# Nanobody substitutions against UPF0102 protein C4566_03150

A phenylalanine on the last strand of the target offered its ring to the binder, amid a site rich in lysines. That target was UPF0102 protein C4566_03150 from the Parcubacteria group, and the binder was a nanobody. All structures and binding effects described here were computed, and none was measured.

Target sequence: MSKKYYQQNLGRYGEELAKKYYESLGYQVIRQNYRTRYGELDLVVQKGQEILVVEVKTRQGKKFGYGEEIVNQEKLNHIIQTYQILALELKLGTYYEIEICVIELDCSKKSIKRFLV

Starting nanobody: QVQLVESGGGLVQPGGSLRLSCAASGSFFSLATMGWYRQAPGKQRELVAHIRSLGRTKYADSVKGRFTISRDNAKNTVYLQMNSLKPEDTAVYYCNEMDYHLVIDSDGSSREYNSWGQGTQVTVSS

This is the structural model for those sequences.
Amino acid sequence: MSKKYYQQNLGRYGEELAKKYYESLGYQVIRQNYRTRYGELDLVVQKGQEILVVEVKTRQGKKFGYGEEIVNQEKLNHIIQTYQILALELKLGTYYEIEICVIELDCSKKSIKRFLV
Amino acid sequence: QVQLVESGGGLVQPGGSLRLSCAASGSFFSLATMGWYRQAPGKQRELVAHIRSLGRTKYADSVKGRFTISRDNAKNTVYLQMNSLKPEDTAVYYCNEMDYHLVIDSDGSSREYNSWGQGTQVTVSS
């Protein structure tokens, strides 16, 4: 089984977990895996007037050196540009927050971390 | 899971300065929102300042203009530069990761994680 196939399946599983997690908090999913020429949004959710643009990262097994995974300004700009297109298409508000949702899967445990960017 | 070690406290005279350091361990420091809190005797712990991953900061009104929070992601360290110190700044200072962390065990039970270090004492007295 190729590394690419494994990573794609893990990513899809993690995105489904994230979706269910935010739904359990009372959010509605507006879009999932929304793409434009500027980038992709993994998950966009809304509760009342609160909109979150969520990037989902999924890991399995023990991990070292994950401190080098960072959000940078270029990635942030792509998220902003992509959300602006979606917001015009669906007539959404301009106020929102961007989160990184890290899901770690270990044998018998699931860890969810939310980082507000 | 995240281990935090504060240092840099001490005794200073009013108008003096101190720089606090917080060494963090664990994954994802570069994504984390880091905060400094303080607790004076007989009072509740209060947020002093926080800094988001890309550098956006927020300060309590009582310290704005006197304190500066900063971070060095290469060293997994957050700092609090405290200038123009006053007796009312006397407290134990703690650093904390402010991000939400949930663990769900195989039996479905869940728990939120939040840990604090020993803190570092700052005393401002003439």

Numbering ran sequentially along each chain, without an antibody scheme. The phenylalanine, target F115, touched binder F28 and L31 in CDR1 and D99 in CDR3. CDR2 met the target's C terminus, while CDR3 paired with the backbone from target S108 to R114. Each step was compared with the parent, the best design up to that point.

## Step 1: S53K and R111Y

In CDR2, S53 grazed target V117, and in CDR3, R111 sat near the like charge of target K109. The double variant ranked lower and was dropped. K53 hydrogen-bonded to the backbone of target V71 and touched target I100, while Y111 found no lasting partner. Binder L31 and L54 both lost contact with V71, so the lysine may have displaced useful nonpolar packing.

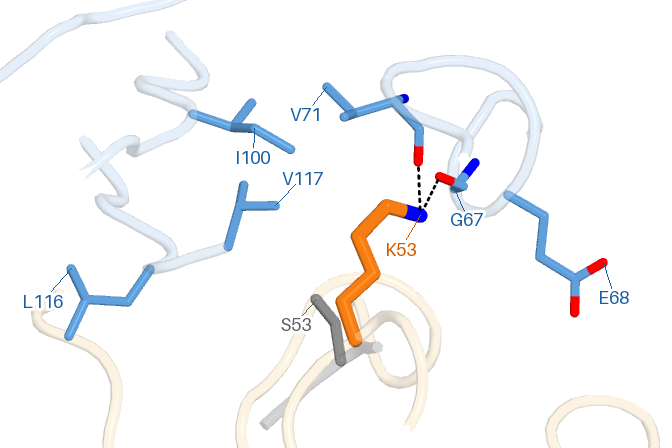
S53K is shown with the old side chain in gray, the new one in orange, and target residues including V71, I100 and V117 in blue. Here and below, any dashes link polar atoms that lie close in one sampled model; the text counts only contacts that most of the models share.

## Step 2: L31F and I104R

L31 of CDR1 rested against target V71, I100 and F115, and I104 of CDR3 shared a backbone hydrogen bond with target K110. Together the substitutions gave a far poorer predicted binder. The variant could not be placed reliably on the target. A rigid ring may have crowded the leucine's niche, or arginine may have been repelled by nearby target lysines.

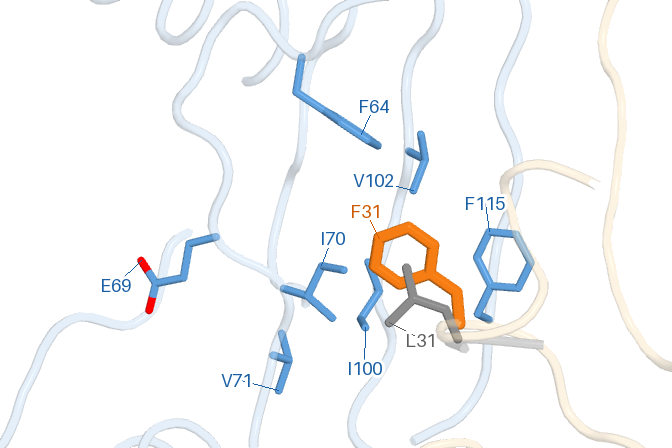
L31F is shown among target residues including I70, V71, I100 and F115.

## Step 3: S27T and R111M

S27 in CDR1 brushed target K113, and binder R111 lay close to target K109. Predicted binding was essentially unchanged, so the parent stayed. T27 made only a glancing contact with target Y66, and M111 had no stable partner. Removing the positive charge brought no evident benefit, suggesting that the repulsion was mild.

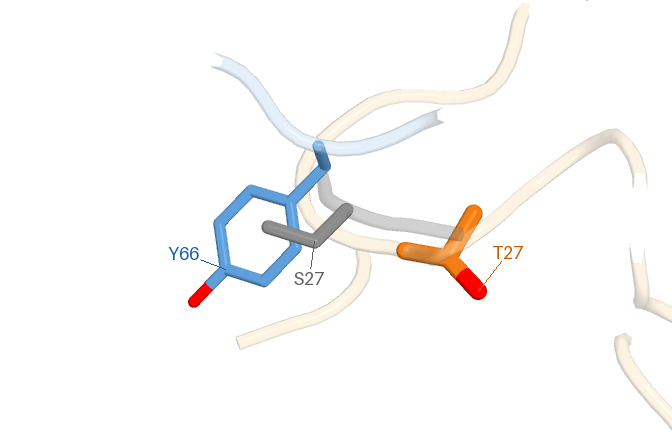
S27T is shown beside target Y66, with the old binder laid onto the new pose.

## Step 4: D99E

This substitution lengthened an acidic CDR3 side chain that lay against target F115. The modelled interface deteriorated. E99 still touched F115, but binder H101 lost its hydrogen bond to target S111, and binder Y100 and V103 lost their packing with target R114 and K109. The extra methylene probably nudged the loop out of its fit along the strand.

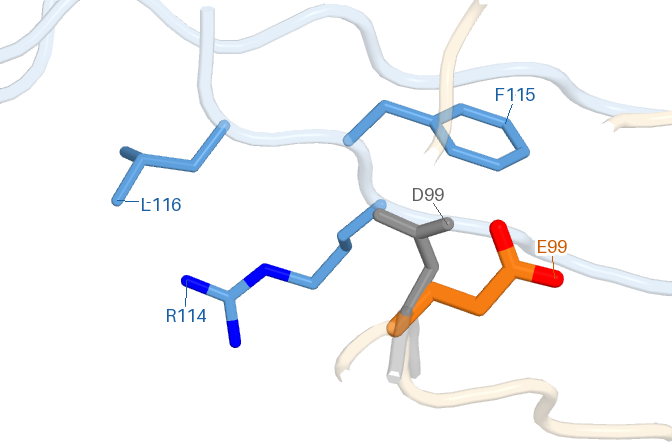
D99E is shown with target R114, F115 and L116.

## Step 5: S30Q and L54E

S30 in CDR1 lightly touched target G67 and E69, while L54 in CDR2 nestled against target V71, L76 and V117. The pair was computed to be strongly unfavorable, and no dependable bound structure emerged. Placing a carboxylate among nonpolar side chains would carry a desolvation cost, a plausible cause, although the glutamine's effect could not be separated.

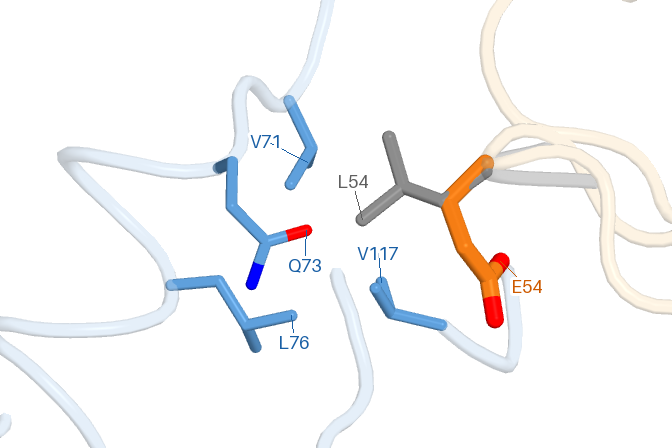
L54E is shown near target V71, Q73, L76 and V117, with the variant laid onto the earlier design's pose.

## Step 6: R52Y and S106R

R52 in CDR2 formed a salt bridge with target E97, lay against target L116 and hydrogen-bonded to the backbone of target V117. S106 in CDR3 paired its backbone with target S108. The variant ranked far lower, and its position on the target was uncertain. Tyrosine cannot form that salt bridge, which made R52Y the likelier cause, though this step did not isolate it.

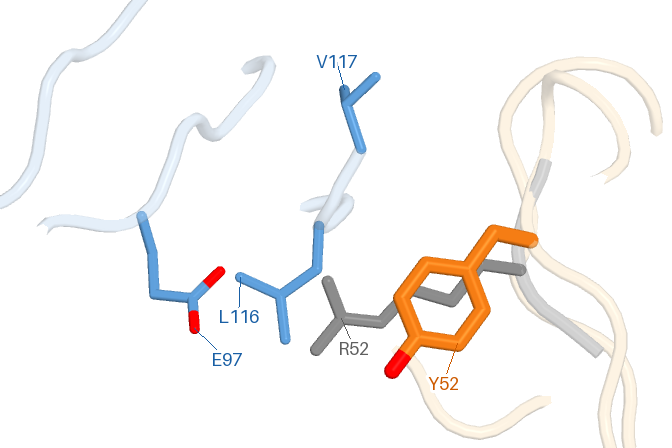
R52Y is shown with target E97, L116 and V117.

## Step 7: S106D

Binder S106, which touched target S108 and bonded to its backbone, was now replaced alone. The substitution was computed to be about neutral and was not kept. D106 preserved both contacts, presumably because a main-chain hydrogen bond asks little of the side chain.

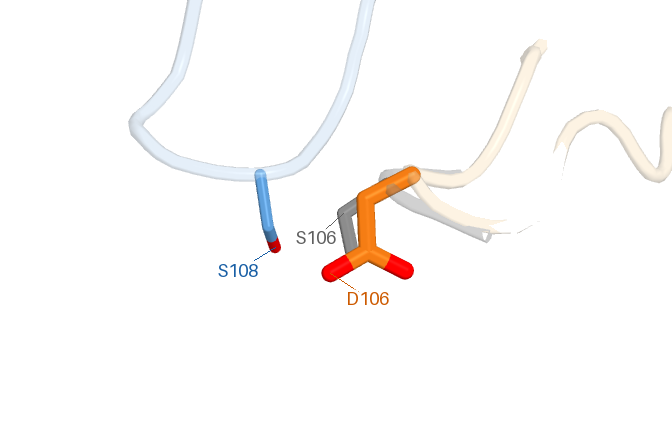
S106D is shown next to target S108.

## Step 8: I104P

I104 in CDR3 held target K110 through a hydrogen bond between backbones. Proline was predicted to weaken binding. That bond disappeared, as did the one between binder Y100 and target R114. Proline lacks an amide hydrogen and restricts the backbone, so it likely disturbed the strand pairing beyond its own position.

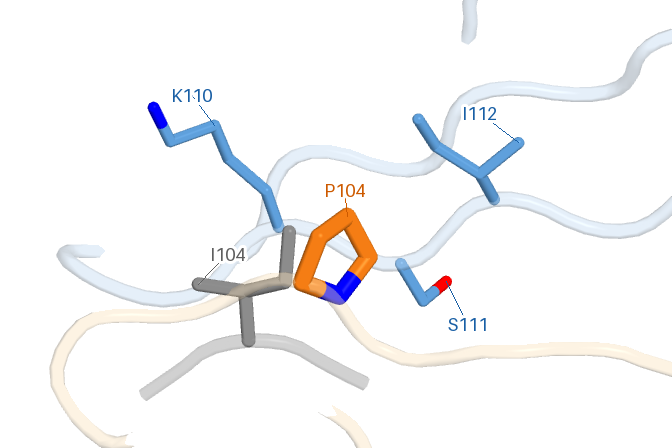
I104P is shown with target K110, S111 and I112.

## Step 9: I104W

The same isoleucine, backbone partner of target K110, became tryptophan. This design ranked about level with the parent, which was retained. W104 kept the backbone bond and added packing against target K110 and I112. However, binder H101 lost its bond to target S111 and binder V103 left target K109, so gains and losses may have cancelled.

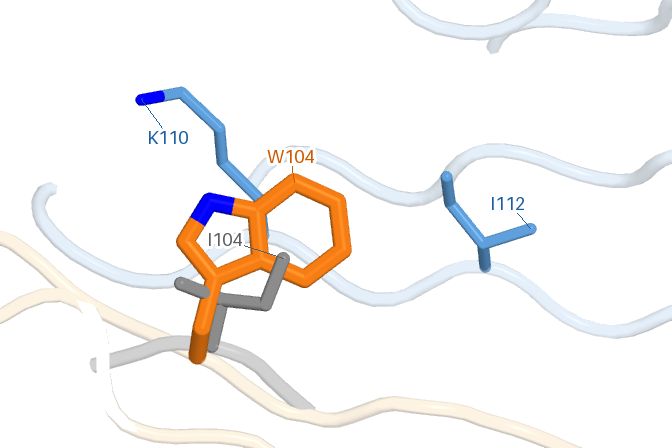
I104W is shown with target K110 and I112.

## Step 10: S27R and L54N

S27 in CDR1 only skimmed target K113, whereas L54 in CDR2 contacted target V71, L76 and V117. The result was a better predicted binder, and it became the parent.

R27 formed a salt bridge with target E104, lay against target Y66 and made hydrogen bonds to the target backbone at F64 and G67. Nearby, binder F28 gained target F64 and I70, and binder S30 bonded to target E68. N54 kept just a faint contact with V117. A better-anchored CDR1 probably explained the gain, although neither substitution was tested alone.

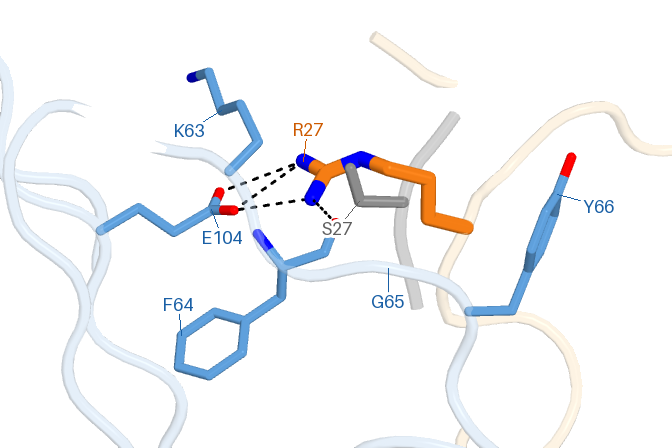
S27R is shown with target K63, F64, G65, Y66 and E104.

## Step 11: S106R

In the new parent, binder S106 still paired with target S108. Arginine left predicted binding about the same and was not adopted. R106 kept the pairing and added a hydrogen bond to the backbone of target C107, while binder S30 lost contacts with target E68. This tolerance, though on a different parent, pointed further toward R52Y as the problem in step 6.

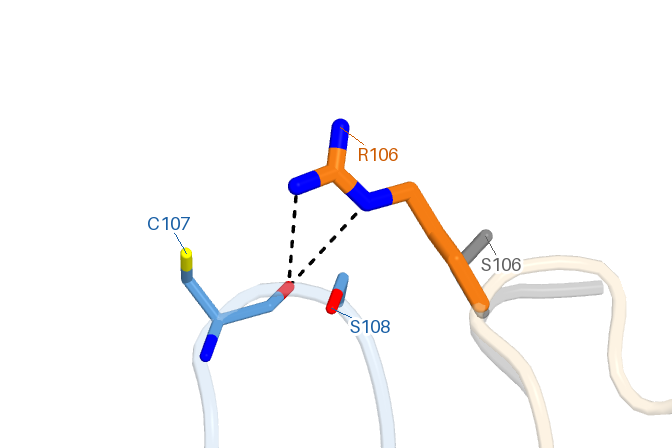
S106R is shown beside target C107 and S108.

## Step 12: R52N

Binder R52, salt-bridged to target E97 and resting on target L116, was exchanged for a short, neutral amide. The modelled interface deteriorated sharply, leaving no trustworthy arrangement of the complex. Asparagine probably lacked both the charge and the reach to secure CDR2 at this end of the site.

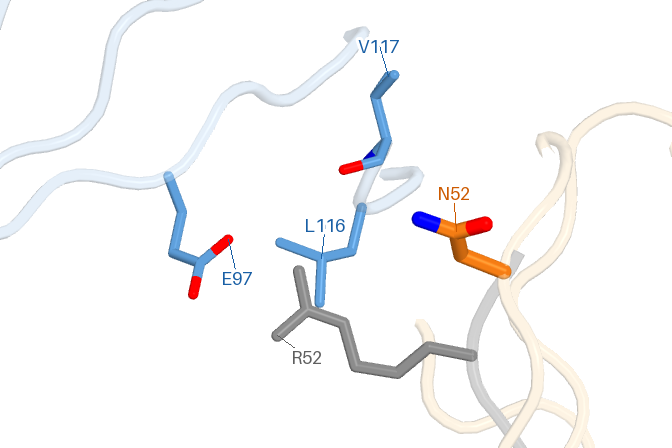
R52N is shown with target E97, L116 and V117.

## Step 13: I104Y

Another aromatic residue replaced binder I104, opposite the backbone of target K110. The variant ranked far lower than the parent. Y104 kept the backbone bond and leaned on K110, but in CDR1, R27, F28 and S30 lost contacts with target Y66, F64 and E68, respectively. The local contacts did not explain so large a drop. Nor did bulk alone, since tryptophan had been tolerated on the earlier parent.

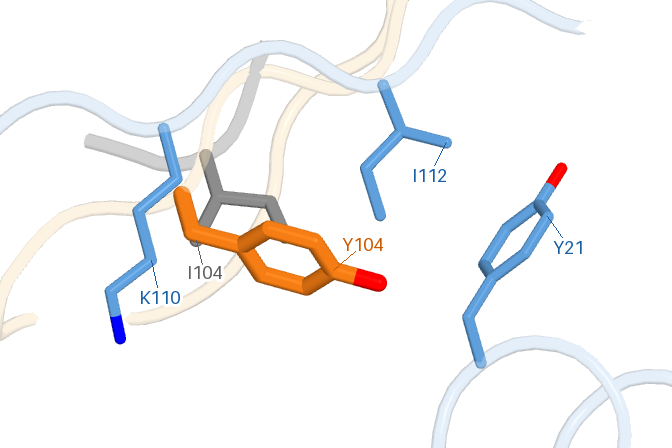
I104Y is shown with target Y21, K110 and I112.

## Step 14: F28L and H101D

F28 in CDR1 was surrounded by target F64, I70, V102, E104, K113 and F115. H101 in CDR3 hydrogen-bonded to target S111 and touched K113. Replacing both was predicted to weaken binding greatly, and no reliable binding geometry was found. Leucine may have underfilled the ring's pocket, and aspartate may have missed the histidine's contacts; either could have been responsible.

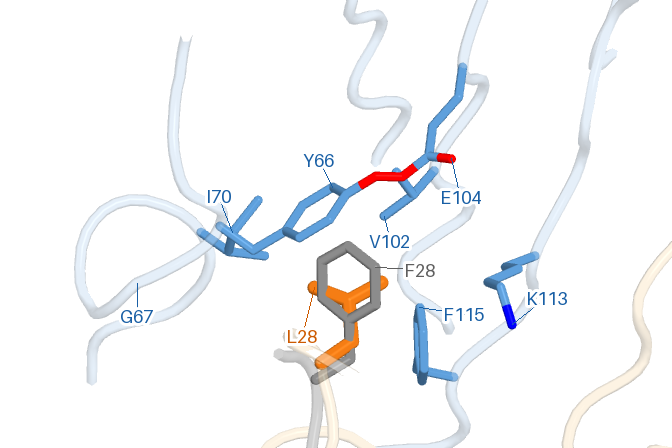
F28L is shown among target residues including I70, V102, K113 and F115.

## Step 15: L102M

L102 in CDR3 touched target Y21 and paired with the backbone of target I112. The ranking hardly moved, and leucine stayed. M102 reproduced both contacts, which suggested that a similarly sized nonpolar side chain could do the same job.

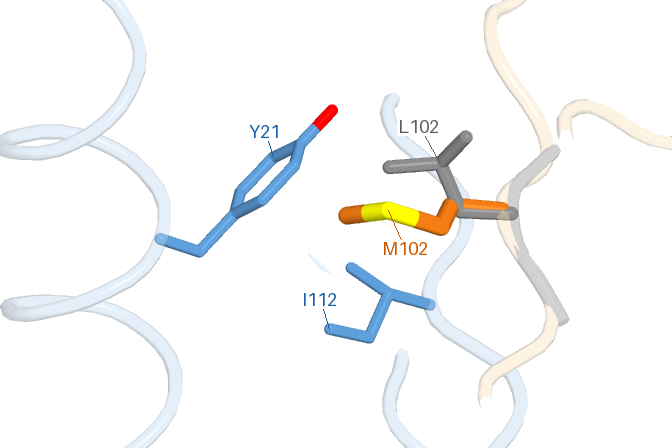
L102M is shown with target Y21 and I112.

## Step 16: L31K

In this parent, L31 of CDR1 lay against target G67 and F115. Lysine made a much poorer predicted binder, with no well-defined placement on the target. Its charged tip was probably costly to bury in a largely nonpolar niche. Together with the less clear-cut step 2, this suggested a preference for a medium-sized aliphatic residue.

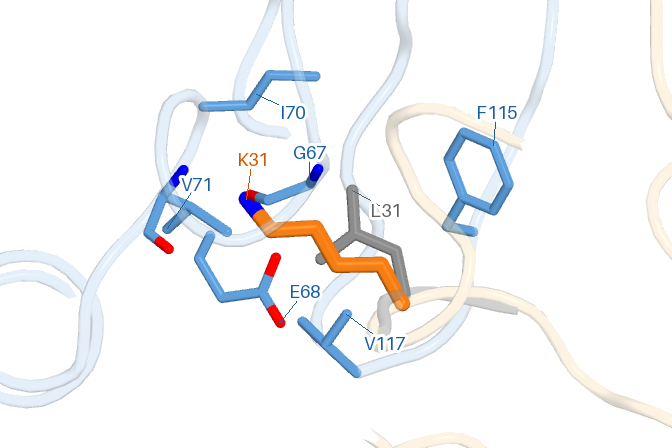
L31K is shown near target G67, I70, V71 and F115, with the variant laid onto the earlier design's pose.

## Step 17: Y100Q

Y100 in CDR3 lay alongside target R114 and shared a backbone hydrogen bond with it. Glutamine was predicted to strengthen binding and was carried forward. Q100 kept the backbone bond and replaced the ring's packing with another hydrogen bond to R114. A flexible polar amide may have suited this arginine better, enough to outweigh the hydrogen bonds lost from binder R27 and S30 to target G67 and E68.

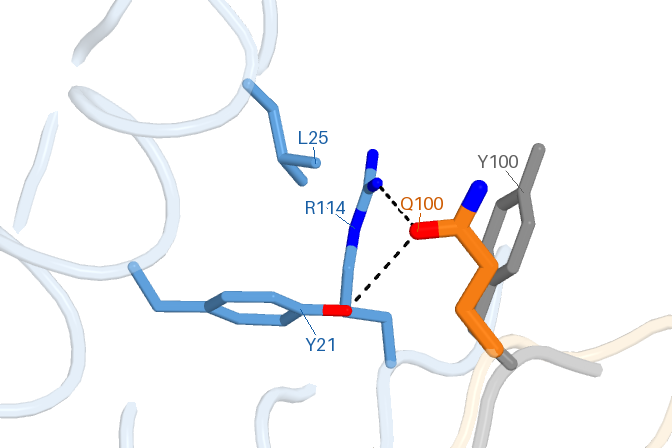
Y100Q is shown with target Y21, L25 and R114.

## Step 18: R52P

Proline replaced binder R52, which engaged target E97, L116 and the backbone of V117. The substitution was computed to be unfavorable, and the parent stood. P52 made no persistent contact with the target, again consistent with a need for the arginine's reach and charge. The contacts did not reveal why proline cost less than asparagine had on the previous parent.

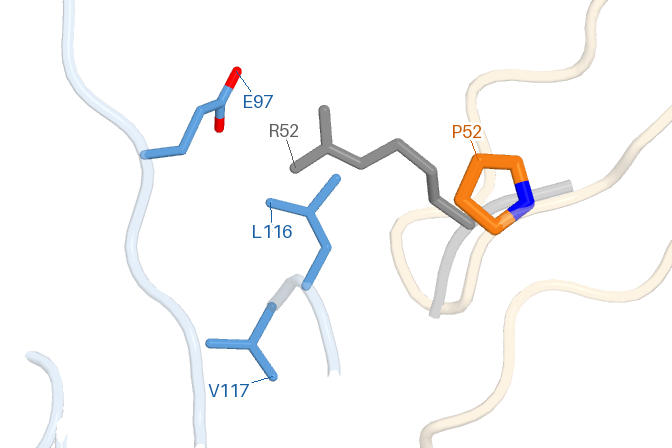
R52P is shown with target E97, L116 and V117.

## The final design

The best design came from step 17 and carried S27R, L54N and Y100Q. It ranked far higher than the starting nanobody, and its interface was predicted with moderate confidence.

Final sequence: QVQLVESGGGLVQPGGSLRLSCAASGRFFSLATMGWYRQAPGKQRELVAHIRSNGRTKYADSVKGRFTISRDNAKNTVYLQMNSLKPEDTAVYYCNEMDQHLVIDSDGSSREYNSWGQGTQVTVSS

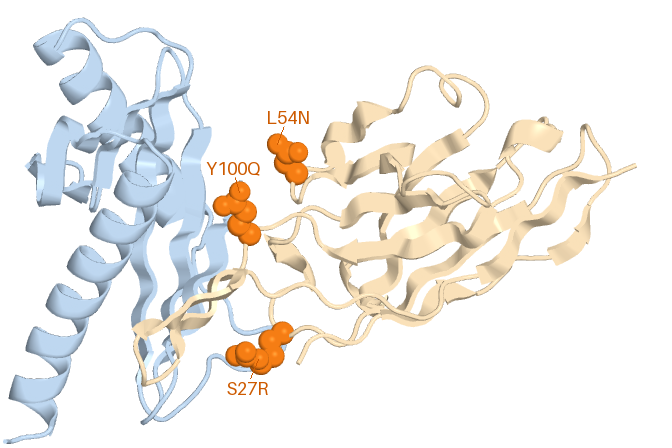
The whole final complex is shown with the target in pale blue, the binder in pale orange, and side chains that differ from the start as orange spheres.

## What the predictions favored

In CDR1, the predictions favored nonpolar packing around target F115, supplied by an aromatic F28 and an aliphatic L31. Beside them, the long, positive R27 reached target E104 and the loop around F64, although it only ever arrived together with N54. In CDR2, arginine at position 52, bridging to target E97, ranked above every replacement tried.

In CDR3, the favored arrangement was backbone pairing through binder positions 100, 102, 104 and 106. Glutamine suited position 100, histidine at 101 bonded to target S111, and leucine or methionine at 102 covered target Y21. Position 106 accepted either charge, whereas isoleucine remained the safest choice at 104.

The changes to avoid were lysine at binder position 31, loss of arginine at 52, a longer acid at 99, and proline or tyrosine at 104. Paired substitutions also cast doubt on a smaller residue at 28, a ring at 31, arginine at 104, lysine at 53, and acids at 54 or 101. Added local contacts did not by themselves improve predicted binding, and they often came with losses elsewhere in the interface.